The target is a DUF1993 domain-containing protein from Novosphingobium, possibly a single domain of it.

Target sequence: MTLSLYDATVPTFLQQLNALAGILRKAETWCAEGHGSEEALQEATFADMKPFPWQVRWAATHSLQAIQACRAGLSTPDASPPPTAFAEQHALLGATIAGLEAVTPAELDALADQTVLFRIPARGMELPFTAAGYLLSFAVPNFFFHLTTAYDLLRAAGVPLGKLDYLGRLRLKDPA

Starting minibinder: NDDDEDLREAQQLMLMFAIMANETIGSVEEIKRRLRRVARGFSPKAQKILERFLDAADEDEVEF

A model of the two together, with the target as the first chain:
């Protein structure tokens, strides 16, 4: 069996976004038990990076929205502010997961060689990718960067997270 | 060829600027200084293209 573009992206996006939703639930429980505050977690940052809510939103950006960009042939960055409450973040992740569940292998694999233009409108500049190149060289690395940053910000703040919370449900081989 | 290589280098530098401007807290001038330092490892042609791009970044219409 040959690995497809779908196989290299969507199942892992789904695994990791579901893991992130679990991470958010642990953070909420930790706050509800009186160990920290939601405000402090939502304001958490490291050095010159944008705070926690941006990291969560960018995991959605570099998964579902990256596939949507492949459909449109166009990727334009979204500068609007992210949701800053756990309830809204769960809604974002739920919508992202649902959108990814609707992607079929046939649809995505047919787009692999199509052009995706990364556009910077203020400069009239467009950077060309193939859809496969866009997803595998730009979106996937960014997805993991921001997912890991979100995880690490919460763990550094004291939320009791471990490696299994990050990995989520691994896709083990079915028993013989 | 060399011209294709210079264009690829310039495109990568422009993408690095867009990423830094979008994802970090800091002034545009600090971002430009850091990017210029990275760009010194790139070809002179790529550096020239980058400088034209960065001059346009000083305008109010540059947001990412």

All structures and binding outcomes here were computed, and none was measured.

The first mutant carried Ile25→Gly in a binder loop and was a poorer predicted binder than the starting design, which remained the template (the best design so far). Ile25 had formed a backbone-to-backbone hydrogen bond with target Asp48 and packed on target Met49. With glycine, the binder could not be placed with confidence. Glycine keeps the backbone groups, but its flexibility may have made them harder to hold in position.

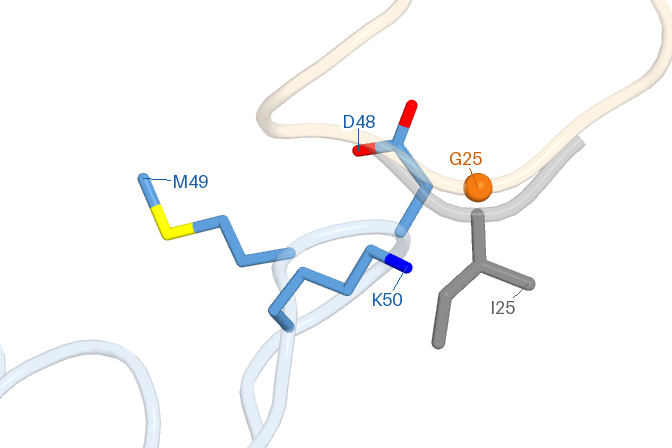
Ile25→Gly beside target Asp48, Met49 and Lys50, with the old side chain in gray, the new residue in orange and the target's residues in blue. The close-ups each come from a single predicted structure, whose polar contacts are dashed; the text counts only contacts that most of the models share.

Phe17→Tyr, Glu23→Asp, Phe53→Met and Ala57→Asn together were inferior by the score, gave no reliable binding pose and were dropped. In the template, Glu23 in helix 1 lay against target Trp58 and hydrogen-bonded to target His146, while Phe53 in helix 3 rested on target Arg123 and Met125. Binder Phe17 and Ala57 only grazed Arg123. The shorter aspartate may have fallen short of His146, but no single substitution could be blamed.

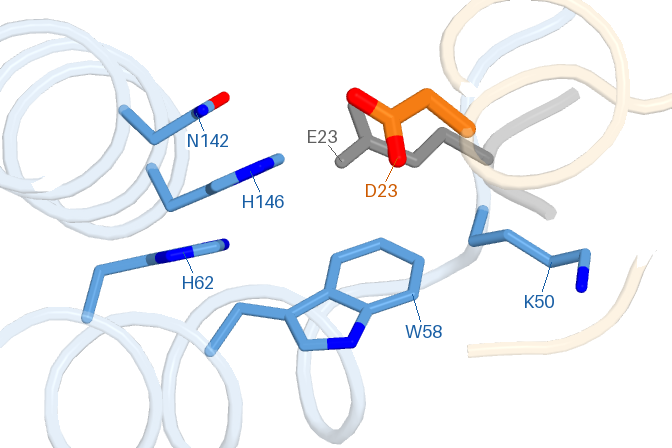
Glu23→Asp with target Lys50, Trp58, His62, Asn142 and His146.

The mutant with Ile19→Gln and Leu54→Met was a poorer predicted binder and was not kept. Ile19, in helix 1, had packed against target Phe138, whereas Leu54, in helix 3, had no consistent contact with the target. The new complex was too uncertain to interpret. A long polar side chain may have fitted badly beside the aromatic ring, or the methionine may have unsettled the binder itself.

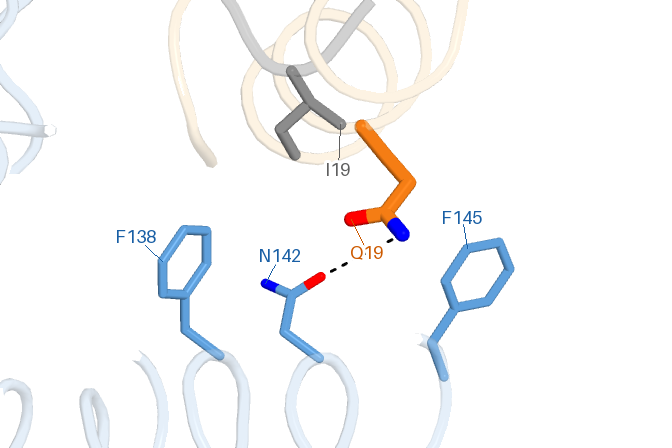
Ile19→Gln near target Phe138, Asn142 and Phe145.

Ala57→Ile with Phe64→Ala, both in the binder's C-terminal tail, gave a better predicted binder, which became the template. Ala57 had only brushed target Arg123, but isoleucine packed against it, as suits a hydrophobic group beside arginine's long aliphatic stem. Ala64 gave up the contact that Phe64 had made with target Ile120. The added packing was a plausible source of the gain, though neither substitution was tested alone.

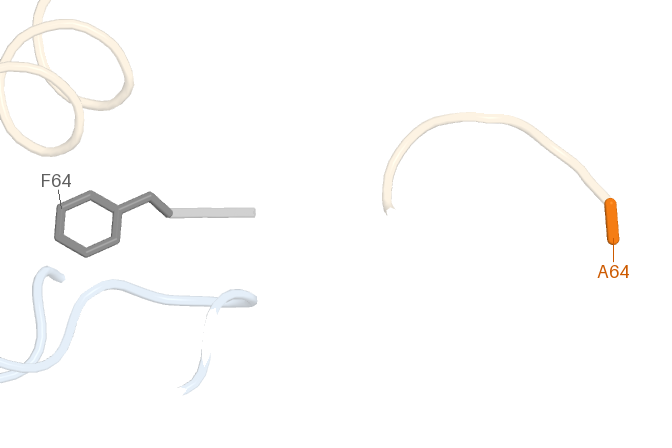
Phe64→Ala, with the old binder laid onto the new pose and no target residue close enough to be drawn.

Ile25→Asn scored about level with the template, which stayed in place. Asparagine kept the backbone hydrogen bond to target Asp48 and replaced packing on target Met49 and Lys50 with a hydrogen bond to the Met49 backbone. Binder Asn22 meanwhile lost its backbone hydrogen bond to Lys50. Position 25 therefore did not seem to need a hydrophobic side chain, although glycine had been unsuitable.

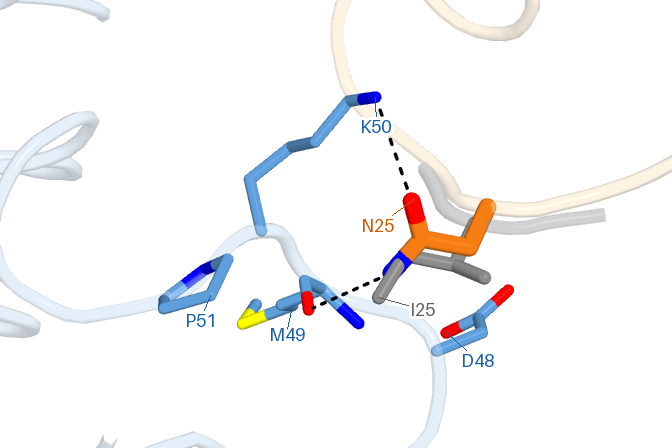
Ile25→Asn alongside target Asp48, Met49, Lys50 and Pro51.

Phe17→Leu, in helix 1, was inferior by the score and was set aside. Phe17 had no stable target contact in this template, yet the mutant lacked a dependable pose, so the contacts did not explain the result. The ring might have supported the binder's own fold.

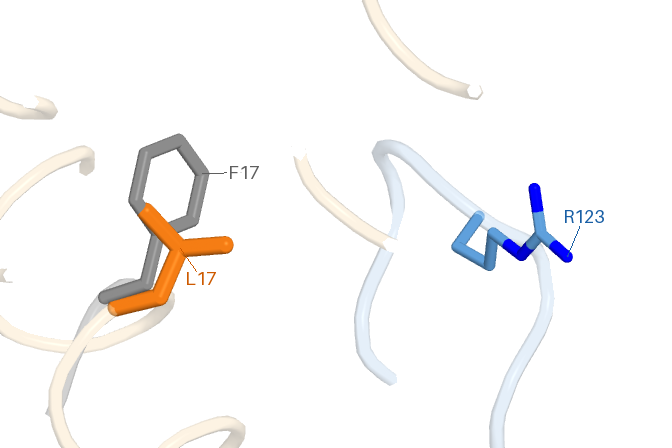
Phe17→Leu near target Arg123.

Leu15→Ile, Ala18→Asn and Asn22→Gly, all in helix 1, left predicted binding much the same and were not adopted. Like leucine, Ile15 packed on target Phe118 and Leu127, but it touched target Phe129 in place of Phe138. Asn18 lay on target Ile120 as alanine had, and Gly22 kept the backbone hydrogen bond to target Lys50. Binder Ile25 lost its packing on target Met49 and Lys50. The hydrophobic patch around position 15 appeared to accept either aliphatic isomer.

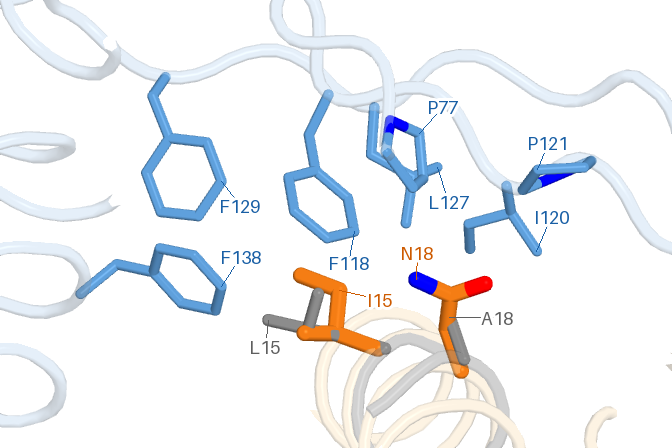
Leu15→Ile and Ala18→Asn among target residues including Phe118, Ile120, Leu127, Phe129 and Phe138.

Ala56→Gly, just after helix 3, was superior by the score and was carried forward. Alanine had made no lasting target contact, and glycine only skimmed target Arg123. However, binder Phe53 and Asp55 each gained a backbone hydrogen bond to that arginine. Glycine can adopt backbone angles that are unfavorable for other residues, and this probably let its neighbors turn toward Arg123.

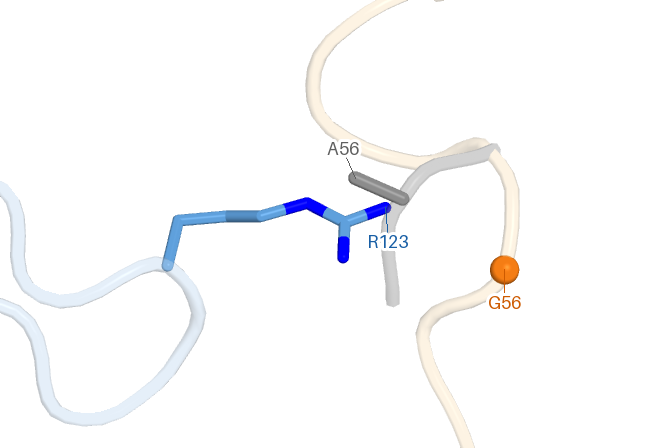
Ala56→Gly next to target Arg123.

The mutant combining Asn22→Leu, Leu35→Ile, Glu63→Leu and Ala64→Phe was a better predicted binder and took over as the template. Leu22 retained the backbone hydrogen bond to target Lys50 and added packing on target Trp58 and Ala79. In the tail, where positions 63 and 64 had lacked steady contacts, Leu63 formed a backbone-to-backbone hydrogen bond with target Ala122, and the restored Phe64 packed on target Pro77, Phe118 and Ile120.

Position 35, in helix 2, stayed out of the interface. Binder Leu15 gained packing on target Leu127, while binder Ile57 lost a contact with target Ala122. Covering more nonpolar surface and anchoring the tail could both have helped, but the credit could not be divided.

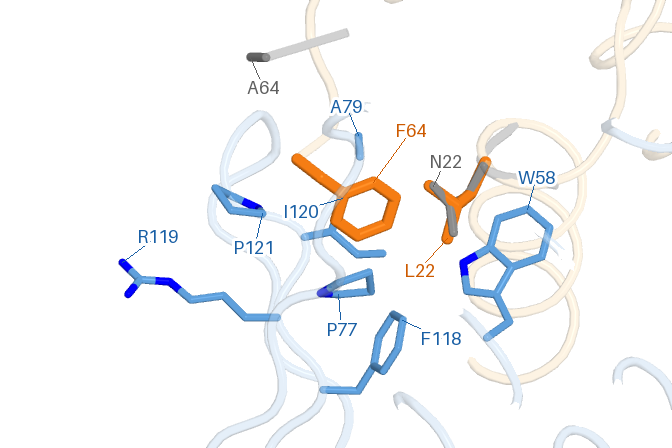
Asn22→Leu and Ala64→Phe with target residues including Trp58, Pro77, Ala79, Phe118 and Ile120.

Leu22→Lys, Glu61→Ile and Phe64→Ile produced a poorer predicted binder, and the template was retained. Lys22 preserved the contacts with target Lys50 and Trp58 but no longer packed on target Ala79. In the tail, Ile61 still lay on target Ala122 but could not form glutamate's salt bridge with target Arg123, and binder Asp55 lost its backbone hydrogen bond to the same arginine. Ile64 only grazed target Pro77, Ile120 and Pro121, suggesting that it filled the site less well than a flat ring. Any of these losses could have contributed.

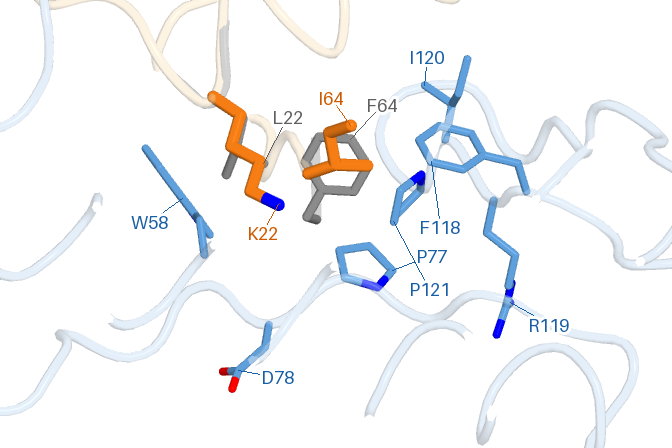
Leu22→Lys and Phe64→Ile with target residues including Trp58, Pro77, Phe118, Ile120 and Pro121.

Ile19→Val, Leu22→Ala, Phe53→Met and Phe64→Trp were jointly inferior by the score and went no further. Val19 kept target Phe138 but lost target Phe118, and Ala22 held only the backbone hydrogen bond to target Lys50. Met53 kept its backbone bond to target Arg123 and its packing on target Met125, but no longer packed on Arg123 or target Ile120. Trp64, perhaps too bulky for phenylalanine's place, made only glancing contact with target Pro77, Asp78 and Ala79.

Binder Glu61 also lost its salt bridge, and binder Ile25 its packing on Lys50. New packing by binder Met14 on Ile120 and binder Ile57 on target Ala122 apparently did not compensate.

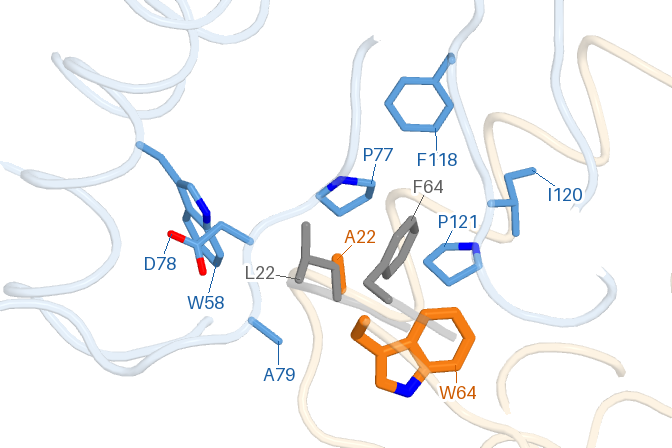
Phe64→Trp and Leu22→Ala with target residues including Trp58, Pro77, Asp78, Ala79 and Phe118.

With Met14→Gln and Glu23→Arg, both in helix 1, the mutant was a far poorer predicted binder and was discarded. Gln14 packed on target Met125 as methionine had. Arg23 still lay on target Trp58 and hydrogen-bonded to target His146, and it also reached target His62 and Asn142. However, the backbone-to-backbone bond between position 23 and target Lys50 disappeared, as did binder Ile25's packing on target Asp48, although binder Leu22 gained contact with target Pro77. Fitting the long cationic side chain may have displaced the backbone, and a polar residue against Met125 may have added to the cost.

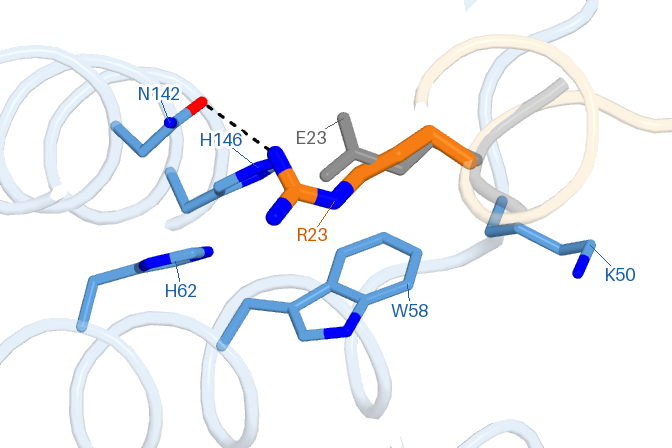
Glu23→Arg among target Lys50, Trp58, His62, Asn142 and His146.

Ile19→Thr, Gly26→Leu and Arg52→Glu yielded a better predicted binder, which replaced the template. Thr19 only brushed target Phe138, where isoleucine had packed on both it and target Phe118. In the loop after helix 1, Leu26 packed on target Asp48, whereas glycine had made no steady contact. Glu52, in helix 3, touched target Arg123 as lightly as arginine had, though its negative charge may have suited that neighbor better.

Binder Met14, Leu22 and Glu23 gained packing on target Leu127, Pro77 and His146, respectively, while binder Ile25 lost its packing on target Met49 and Lys50. The gain belonged to the set as a whole, but it suggested that close packing at position 19 was dispensable.

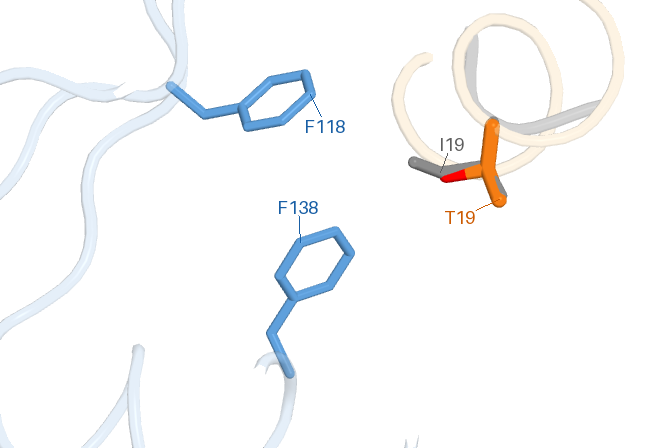
Ile19→Thr near target Phe118 and Phe138.

Ile25→Thr made no appreciable difference to the score, so isoleucine was kept. Threonine preserved the backbone-to-backbone bond with target Asp48 and traded packing on that residue for a hydrogen bond to its backbone. As with asparagine, a polar contact seemed able to stand in for a nonpolar one.

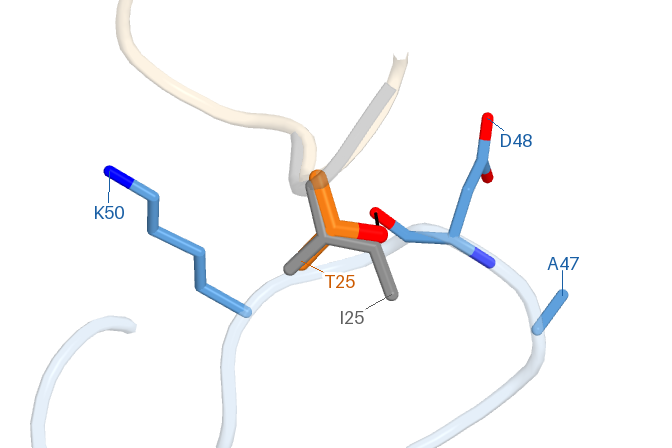
Ile25→Thr beside target Ala47, Asp48 and Lys50.

Lys48→Glu, in the binder's helix 3, was neither a better nor a poorer predicted binder and was not carried forward. Neither side chain engaged the target consistently, which probably explained why reversing the charge mattered so little.

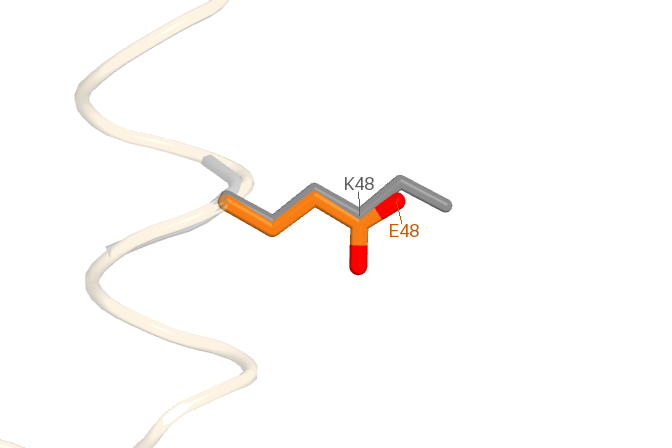
Lys48→Glu on the binder, with no target residue close enough to be drawn.

The mutant bearing Glu23→Asp, Ile25→Thr and Lys48→Glu was far inferior by the score and was rejected. It had no trustworthy pose. In the template, Glu23 had paired its backbone with that of target Lys50, packed on target Trp58 and His146, and hydrogen-bonded to His146. Because the other substitutions had each been neutral on this same template, Asp23 was the likely cause, although a combined effect was not excluded. Aspartate has the same charge but is a methylene shorter, so reach appeared to matter.

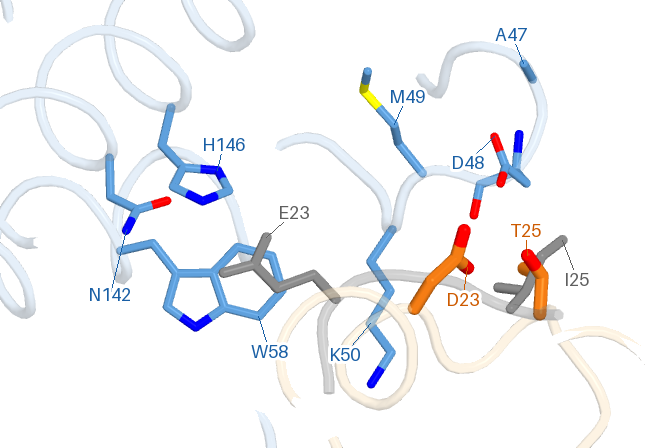
Glu23→Asp and Ile25→Thr, with the mutant laid onto the earlier design's pose, near target residues including Asp48, Lys50, Trp58 and His146.

Glu23→Ala with Glu61→Ile made a poorer predicted binder, leaving the template unchanged. Ala23 kept the backbone bond to target Lys50 but lost the side-chain contacts with target Trp58 and His146. Ile61 lost the salt bridge to target Arg123 and only grazed target Ala122. Binder Leu63 also stopped packing on target Ile120 and Arg123, while binder Glu52 gained a backbone hydrogen bond to Arg123. The loss of either glutamate could have accounted for the decline.

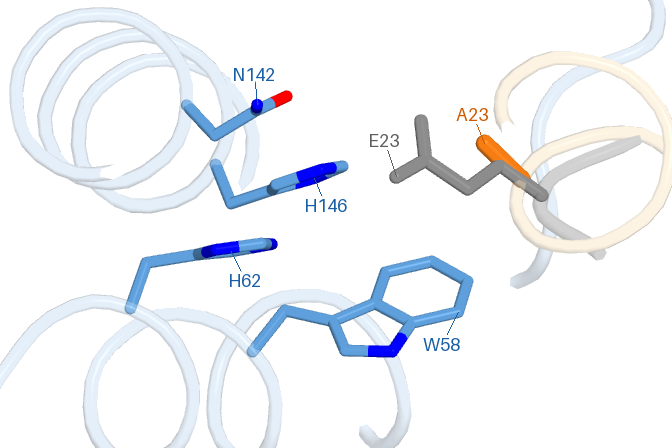
Glu23→Ala with target Trp58, His62, Asn142 and His146.

The best design overall was the template established by Ile19→Thr, Gly26→Leu and Arg52→Glu. It also carried Asn22→Leu, Leu35→Ile, Ala56→Gly, Ala57→Ile and Glu63→Leu, with Phe64 restored. It was a far better predicted binder than the starting design, and its interface was modelled with confidence.

Final sequence: NDDDEDLREAQQLMLMFATMALETILSVEEIKRRIRRVARGFSPKAQKILEEFLDGIDEDEVLF

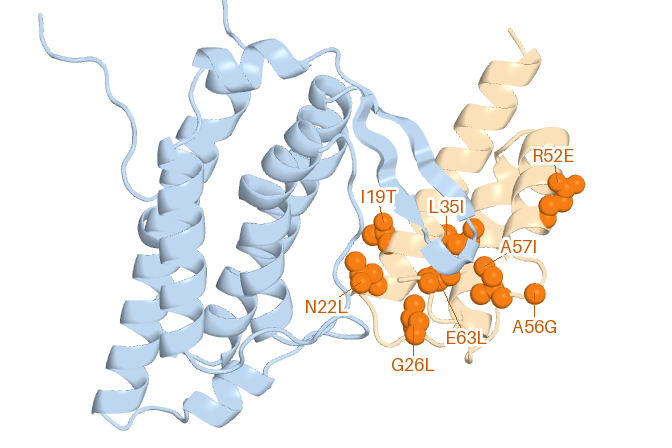
The whole final complex, with the target in pale blue, the binder in pale orange and side chains that differ from the start as orange spheres.

Overall, the predictions favored a binder whose helix 1 covered the target's hydrophobic patch of Phe118, Ile120, Met125, Leu127 and Phe138, using Gln11, Met14, Leu15 and Ala18. At the end of that helix, they favored leucine at position 22, against target Pro77 and Ala79, and glutamate at 23, reaching target Trp58 and His146. Backbone hydrogen bonds from binder positions 22, 23 and 25 held the target loop at Lys50 and Asp48. Binder Thr24 and Leu26 also packed on Asp48, and binder Arg34 formed a salt bridge with it. Position 25 accepted isoleucine, asparagine or threonine.

Around target Ala122 and Arg123, the favored binder offered hydrophobic Phe53, Ile57 and Leu63, an acidic Glu61, and a flexible Gly56 that appeared to permit backbone hydrogen bonds nearby. Its tail ended with Phe64 against target Pro77, Phe118, Ile120 and Pro121.

The clearest things to avoid, by prediction, were glycine at binder position 25, leucine in place of Phe17 and aspartate at 23. Arginine or alanine at 23, glutamine at 14 or 19, lysine or alanine in place of Leu22, methionine at 53, isoleucine at 61, and isoleucine or tryptophan at 64 also appeared only in poorer predicted binders, but always alongside other substitutions.